# Shaping a minibinder against a TrkA-N domain

The target is a TrkA-N domain-containing protein from Haloarchaeobius: MKRLFYAVPSPNTEYDPGPWSRTAARTTSPPTMIQNPRGRDEPPVDAWYVLGGGPVGEQVARRLADVGLRARYVDDSHESSVVPSHEADPTDVQALETTGIGPGSTVVVATRHDRTNLLAAQLVRVHFDPDRIIVLANRPSSVRLFEEAGHESVCAATALSTGVAEAL

The starting binder has 73 residues: MTIDEIYEKAEKLTEEEMEGESKKQVLAQLRLLKETQEEDDDSPEEALKYFKVLPEQFPEMEEIYKELKKLAQ

In silico complex, binder last:
């Protein structure tokens, strides 16, 4: 059976209120990084989401993008002009639902407060089940506690001191 | 009853009634929250916000959550 499918849209596709809606409805989007990645046949490039942190979180997202990763920045009080960003509170599950976080994602929780980072990391794990969560520990003592709570953690003080030492 | 006393009660209940990886994870979360509570001096309403994920994952924490909720009222 030959299946050259040609769907002639009704001449007036009156169901389409504008070209944007009709184009979107008839065309499978190219694989864009903002679609829900429930399918597992996507290319191997994982999406990375950096939650919070203001200028520091933005810089983390920029560095991830610089090495070729798909990076997005999520914050409710700061925007990036360089990296795609979403306005959302890192602890607001409903707001995060619009960002595209899910299986296949890597999430970096980078707010300036360890208790906020604990809450955000737990909410993200429970509600979105990303492949990886990395939590910024603003206090050195929090690194071990995040790890014992089951989260991969990076120490802010170590990163800062390493950067200063390298400038010597 | 203070927020610190609620955290101490949560730790004691976890030590007595939980085992294995769940016990380890709950103790780590409680310690992190307690240490940041000492620095930030959260109101009961703020403490409740950060505590709320524990009973969601660990039903053993539900009674402690209810006690903190009473303190916040």
């Amino acid at each position: 059976m030959k299946r050259l499918f040609y769907a002639v849209p009704s001449p007036n596709t009156e169901y389409d209120p504008g070209p944007w809606s009709r184009t979107a409805a008839r065309t499978t989007s190219p694989p864009t990084m903002i679609q829900n990645p429930r399918g597992r046949d996507e290319p191997p490039v994982d999406a990375w989401y950096v939650l919070g942190g203001g200028p520091v979180g933005e810089q983390v997202a920029r560095r991830l993008a610089d090495v070729g990763l798909r990076a997005r920045y999520v914050d409710d009080s700061h925007e990036s002009s360089v990296v795609p960003s979403h306005e959302a509170d890192p602890t607001d599950v409903q707001a995060l639902e619009t960002t595209g976080i899910g299986p296949g994602s890597t999430v970096v929780v980078a707010t300036r407060h360890d208790r906020t980072n604990l809450l955000a990391a737990q909410l993200v794990r429970v509600h979105f089940d990303p492949d990886r969560i990395i939590v910024l520990a603003n206090r050195p003592s929090s690194v071990r506690l995040f790890e014992e709570a089951g989260h991969e953690s990076v120490c802010a003080a170590t990163a800062l001191s390493t950067g200063v030492a390298e400038a010597l | 009853m203070t927020i610190d006393e609620i955290y101490e009660k949560a730790e004691k209940l976890t030590e007595e009634e939980m085992e294995g990886e769940s016990k380890k994870q709950v103790l780590a979360q409680l310690r992190l929250l307690k240490e940041t509570q000492e620095e930030d001096d959260d109101s009961p309403e703020e403490a409740l916000k950060y505590f709320k994920v524990l009973p969601e994952q660990f039903p053993e924490m539900e009674e402690i959550y209810k006690e903190l909720k009473k303190l916040a009222q």

The binder's second and third helices meet a mostly helical site, where Leu118, Leu119, Leu145 and Phe146 form a hydrophobic patch beside Arg115 and Arg139. Residues numbered above 73 are the target's, and the rest are the binder's. All structures and binding effects here are computational predictions, not measurements. Each trial modifies the parent, the best design so far.

## The central helix and its neighbours

Trial 1. What do Glu21Gln, Ala28Ser and Asp42His do? Glu21 grazes Glu148, Ala28 rests against Leu145, Glu148 and Ala149, and Asp42 forms a salt bridge with Arg115.

Prediction: The variant is expected to be a much weaker binder and is dropped. All three new residues make hydrogen bonds, but the binder shifts and both Asp40 and position 42 lose their salt bridges to Arg115, a plausible cost.

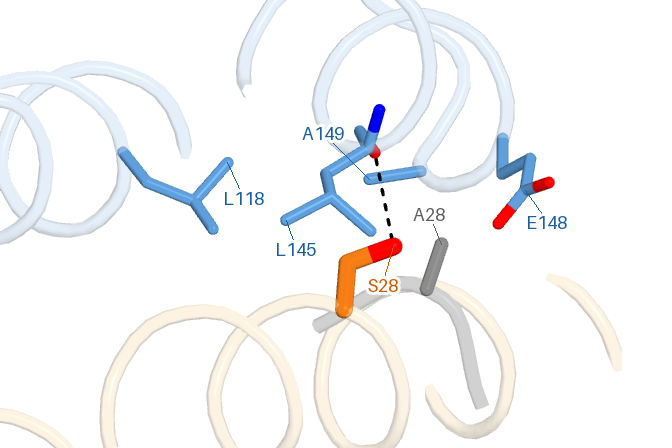
Ala28Ser near Leu145, Glu148 and Ala149, with the old side chain gray, the new one orange and target residues blue. Throughout, dashed lines are the polar contacts of just the one model drawn; some don't hold up in repeat predictions, and the text doesn't count them.

Trial 2. How do Arg31Lys, Glu39Gln and Val53Phe fare? Arg31 touches Leu145, Glu39 pairs with Arg139, and Val53 meets Leu119 and Gln122.

Prediction: The modelled interaction is about unchanged, so the parent stays. Phe53 also reaches Leu118, perhaps offsetting Gln39's exchange of a salt bridge for a hydrogen bond.

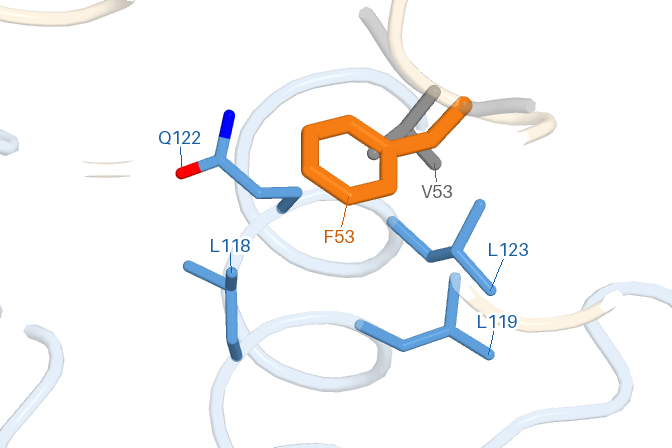
Val53Phe with Leu118, Leu119 and Gln122.

Trial 3. What follows from Gln29Phe, Leu32Gln and Asp42Gln? Gln29 touches Leu118, Leu32 nestles among Leu118, Leu145 and Phe146, and Asp42 pairs with Arg115.

Prediction: The set is computed to be highly unfavorable and is rejected. No reliable binding arrangement emerges. A polar amide in the hydrophobic patch is one suspect, alongside the lost charge and added bulk.

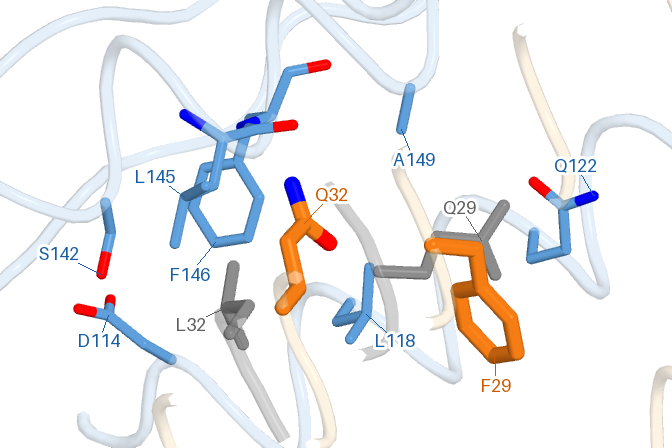
Leu32Gln and Gln29Phe around Leu118, Leu145 and Phe146.

Trial 4. What about Ser22Asp, Arg31Lys and Ser43Thr? Only Arg31 has a steady partner, Leu145.

Prediction: This design is predicted to bind better and becomes the parent. Lys31 still touches Leu145 and sits near the like-charged Arg144, while Asp22 and Thr43 make no lasting contact. The contacts leave the gain unexplained.

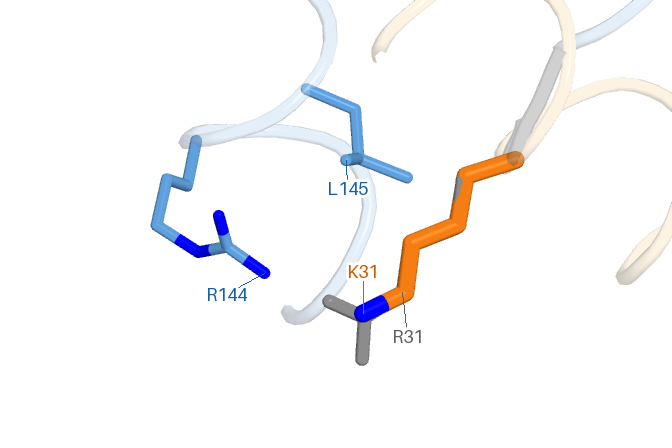
Arg31Lys beside Arg144 and Leu145.

## Around Arg115 and Arg139

Trial 5. Do Asp42Glu and Pro55Ala matter? Asp42 pairs with Arg115, whereas Pro55 has no steady partner.

Prediction: The modelled interaction gets stronger, and both changes carry forward. The longer Glu42 keeps the salt bridge and also lies against Arg115, which gains hydrogen bonds from Thr36 and the Leu33 backbone but loses its pairing with Asp40. A closer fit may help, as may removing proline from a helix.

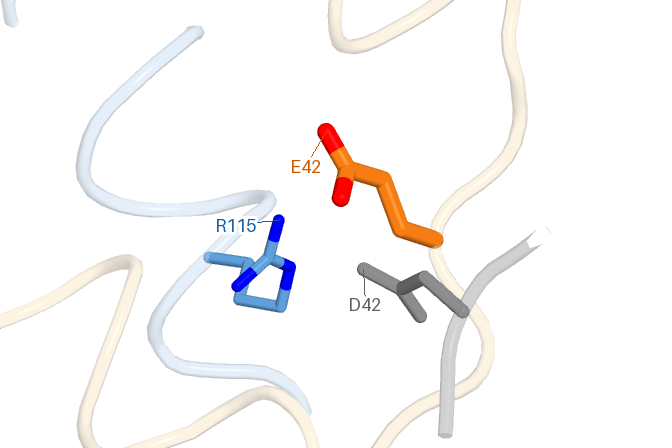
Asp42Glu next to Arg115.

Trial 6. What happens with Glu35Arg and Val53Ala? Glu35 brushes Arg139, Ser141 and Leu145, while Val53 sits against Gln122, Leu123 and Val126.

Prediction: The pair is far inferior by the score and is discarded. Arg35 hydrogen-bonds to Ser141 and Ser142 but brings positive charge near Arg139, and the small Ala53 hardly reaches the target. Repulsion, lost packing or both could be responsible.

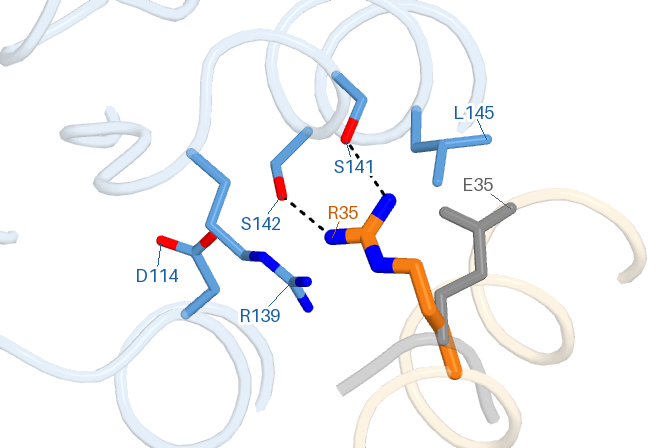
Glu35Arg among Arg139, Ser141 and Ser142.

## Along both contact helices

Trial 7. How does the binder take Gln25Phe, Leu33Tyr and Lys49Arg? Gln25 touches Ala149, Leu33 meets Arg115 and Leu118, and Lys49 contacts Leu119 and hydrogen-bonds to Thr91.

Prediction: It is predicted to bind worse, and the parent stands. Phe25 moves onto Leu118, Leu119 and Gln122, Tyr33 keeps only Arg115, and Arg49 loses steady contact. The binder shifts, taking Ala28 off Glu148 and Ala149, possibly to accommodate the rings.

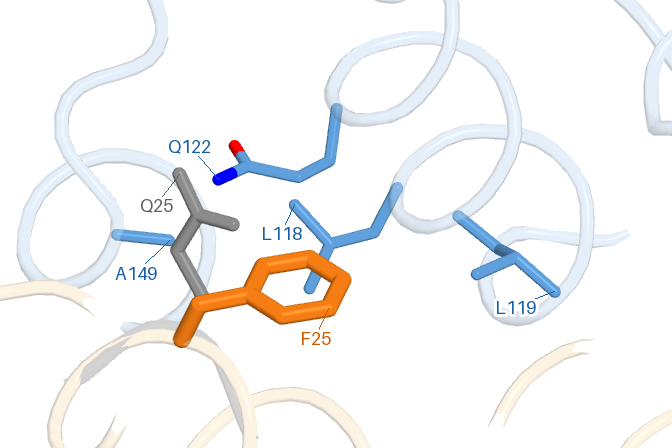
Gln25Phe with Leu118, Leu119, Gln122 and Ala149, the old binder overlaid on the new pose.

Trial 8. What is the effect of Lys24Val and Glu35Lys? Lys24 leans on Glu148, and Glu35 lightly touches Arg139, Ser141 and Leu145.

Prediction: The pair is computed to be roughly neutral and is not kept. Val24 only skims Glu148, and Lys35 hydrogen-bonds to Ser141. Positive charge at position 35 therefore seems insufficient to explain trial 6.

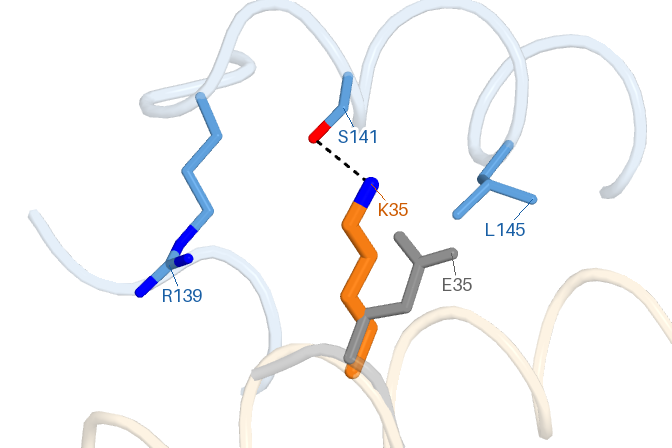
Glu35Lys near Arg139 and Ser141.

Trial 9. Where do Glu45Gln and Glu56Met lead? Glu45 has no steady partner, and Glu56 hydrogen-bonds to His127.

Prediction: The result is expected to be a stronger binder and becomes the parent. Met56 lays its nonpolar chain on Val126, while Gln45 stays unengaged. Elsewhere, Glu39 gains contact with His113 and a hydrogen bond to the Asp114 backbone. Either new packing or this adjustment could contribute.

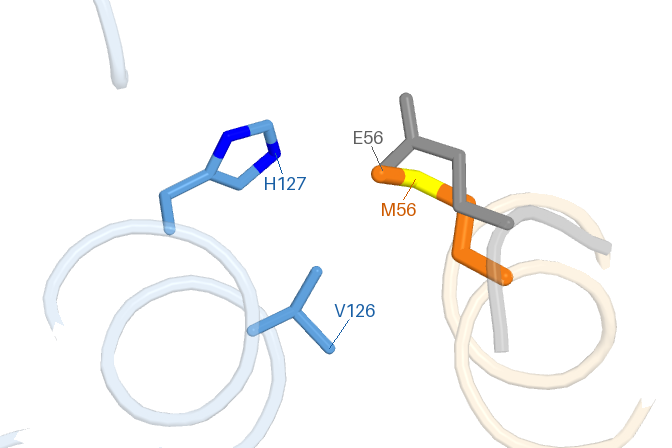
Glu56Met beside Val126 and His127.

## The second helix and adjoining loop

Trial 10. What comes of Gln29Met and Thr36Tyr? Gln29 lies on Leu118 and Gln122, while Thr36 hydrogen-bonds to Arg115 and touches Arg139.

Prediction: The modelled interaction gets much weaker, so neither is kept. Met29 adds Ala149, and Tyr36 hydrogen-bonds to Asp114 and Ser142 instead of Arg115. Its bulk may displace Glu39, which loses its hold on His113 and the Asp114 backbone.

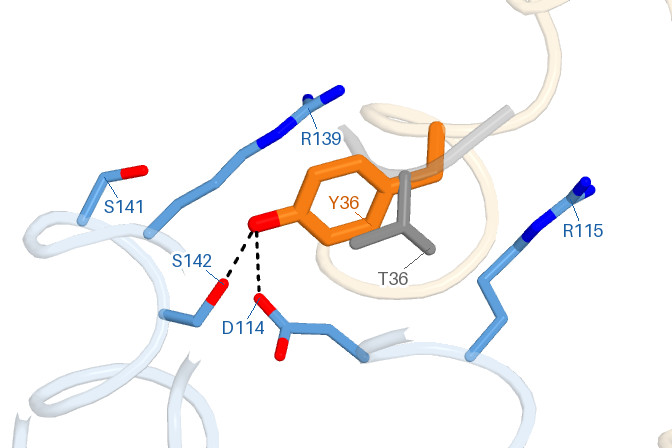
Thr36Tyr among Asp114, Arg115 and Ser142, the old binder overlaid on the new pose.

Trial 11. How do Glu38Asp and Asp40Met compare? Glu38 grazes Arg139, and in this parent Asp40 again pairs with Arg115.

Prediction: The variant is about level by the score, and the parent remains. Asp38 gains a salt bridge to Arg139 while Met40 merely rests on Arg115, so gain and loss may cancel.

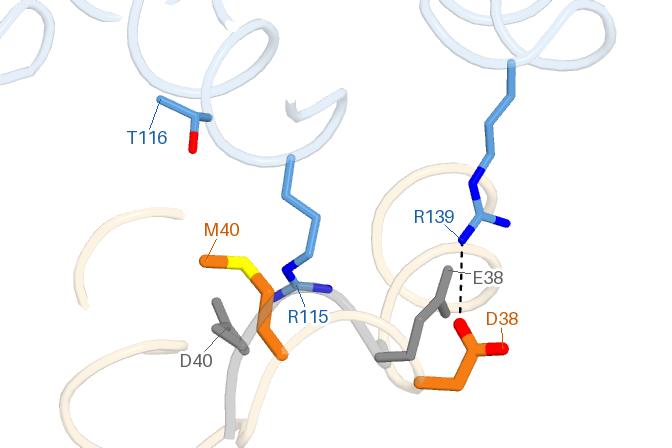
Asp40Met and Glu38Asp near Arg115 and Arg139, the old binder overlaid on the new pose.

Trial 12. What do Tyr7Leu and Gln25Phe bring? Tyr7, in the first helix, brushes Arg115. Gln25 now hydrogen-bonds to Arg125 and touches Ala149.

Prediction: They are computed to be strongly unfavorable and are dropped. The binder finds no dependable placement. Phenylalanine cannot supply Gln25's hydrogen bond, though shrinking Tyr7 might also disturb the fold.

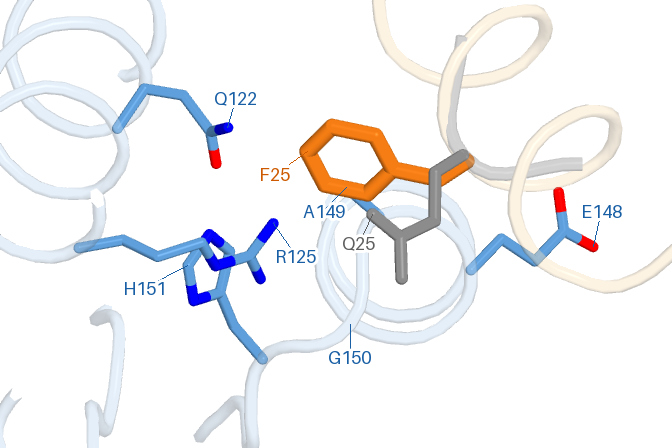
Gln25Phe near Arg125 and Ala149, the variant overlaid on the parent's pose.

Trial 13. What about Gln25Arg, Thr36Ser and Glu39Asp? Gln25 hydrogen-bonds to Arg125, Thr36 to Arg115, and Glu39 to the backbone of Asp114 and Arg115.

Prediction: This variant is predicted to bind far worse and is set aside. The binder shifts, Arg25 sits near the like-charged Arg125, Ser36 loses Arg139, and Asp39 disengages. Repulsion and shortened reach are both plausible causes.

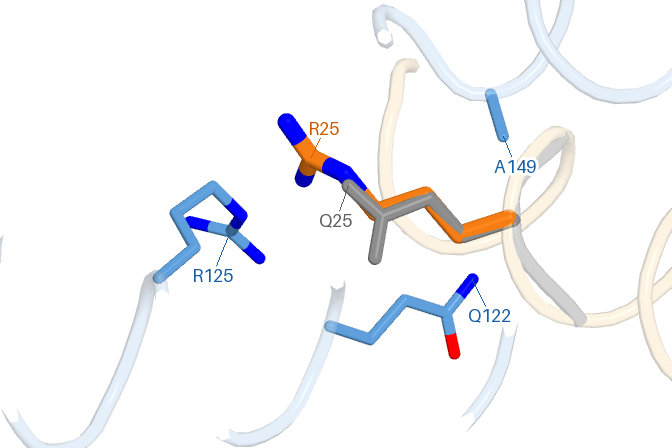
Gln25Arg with Gln122, Arg125 and Ala149, the old binder overlaid on the new pose.

Trial 14. How do Glu35Trp and Glu38Gln perform? Glu35 has a backbone hydrogen bond with Arg139, which Glu38 only skims.

Prediction: A much weaker binder is expected, leaving the parent in place. Trp35 makes only glancing contacts, Gln38 has no steady partner, and Glu39 loses its bond to Asp114. Added bulk or reduced negative charge near Arg139 may be to blame.

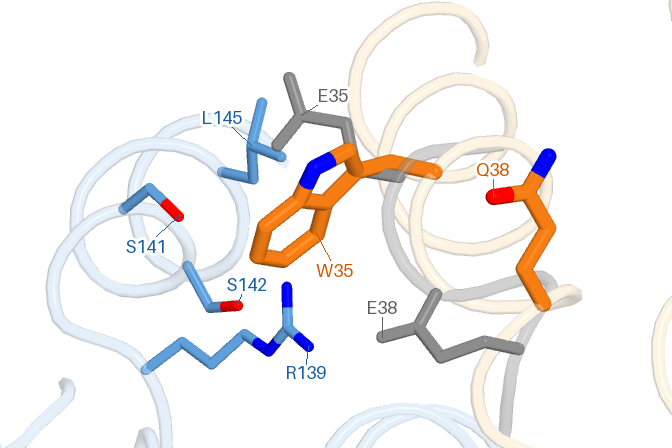
Glu35Trp and Glu38Gln around Arg139 and Ser141.

Trial 15. What results from Tyr7Phe, Thr36Ser and Lys49Arg? Tyr7 brushes Arg115, Thr36 hydrogen-bonds to it, and Lys49 lies on Leu119.

Prediction: The combination is far inferior by the score and is rejected. Arg49 gains hydrogen bonds to Thr91, but Phe7 loses contact, Ser36 stops hydrogen-bonding to Arg115, and Glu39 loses its bond to Asp114. A loosened network around Arg115 is a likely explanation.

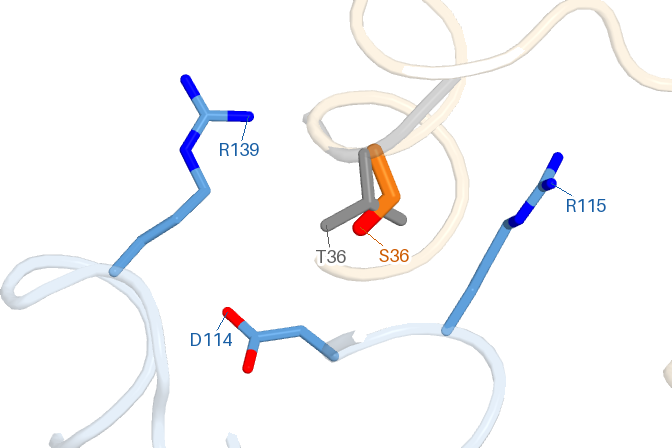
Thr36Ser with Asp114, Arg115 and Arg139, the old binder overlaid on the new pose.

## The whole interface

The best design comes from trial 9 and carries Ser22Asp, Arg31Lys, Asp42Glu, Ser43Thr, Glu45Gln, Pro55Ala and Glu56Met. It is predicted to bind far better than the start, with a confidently modelled interface.

Its sequence is: MTIDEIYEKAEKLTEEEMEGEDKKQVLAQLKLLKETQEEDDETPQEALKYFKVLAMQFPEMEEIYKELKKLAQ

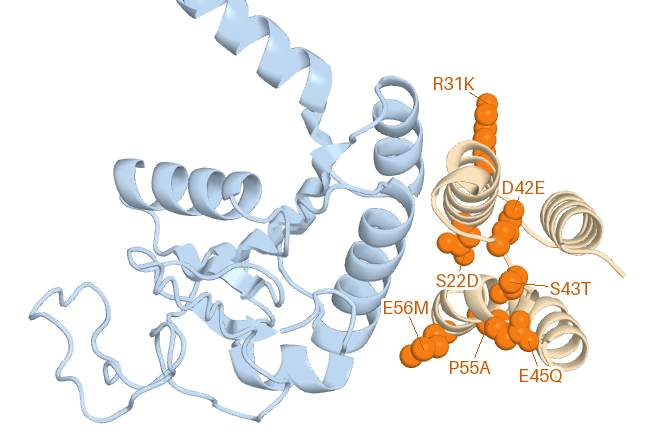
The final complex, with the target pale blue, the binder pale orange and changed side chains as orange spheres.

Because changes always come in groups, single-position preferences are inferences. The predictions favor a nonpolar centre, with small Ala28 and with Leu32 against Leu118, Leu145 and Phe146. On the third helix, they favor substantial hydrophobic side chains at 53 and 56, near Leu123 and Val126. Around Arg115, they favor threonine at 36, the reach of glutamate at 39 and an acid at 42. Gln25 offers Arg125 an uncharged hydrogen-bonding partner.

The predictions argue against designs with polar side chains at 28 or 32, aromatic rings at 25, 35 or 36, arginine facing the target's arginines, or shortened side chains at 36, 39 and 53.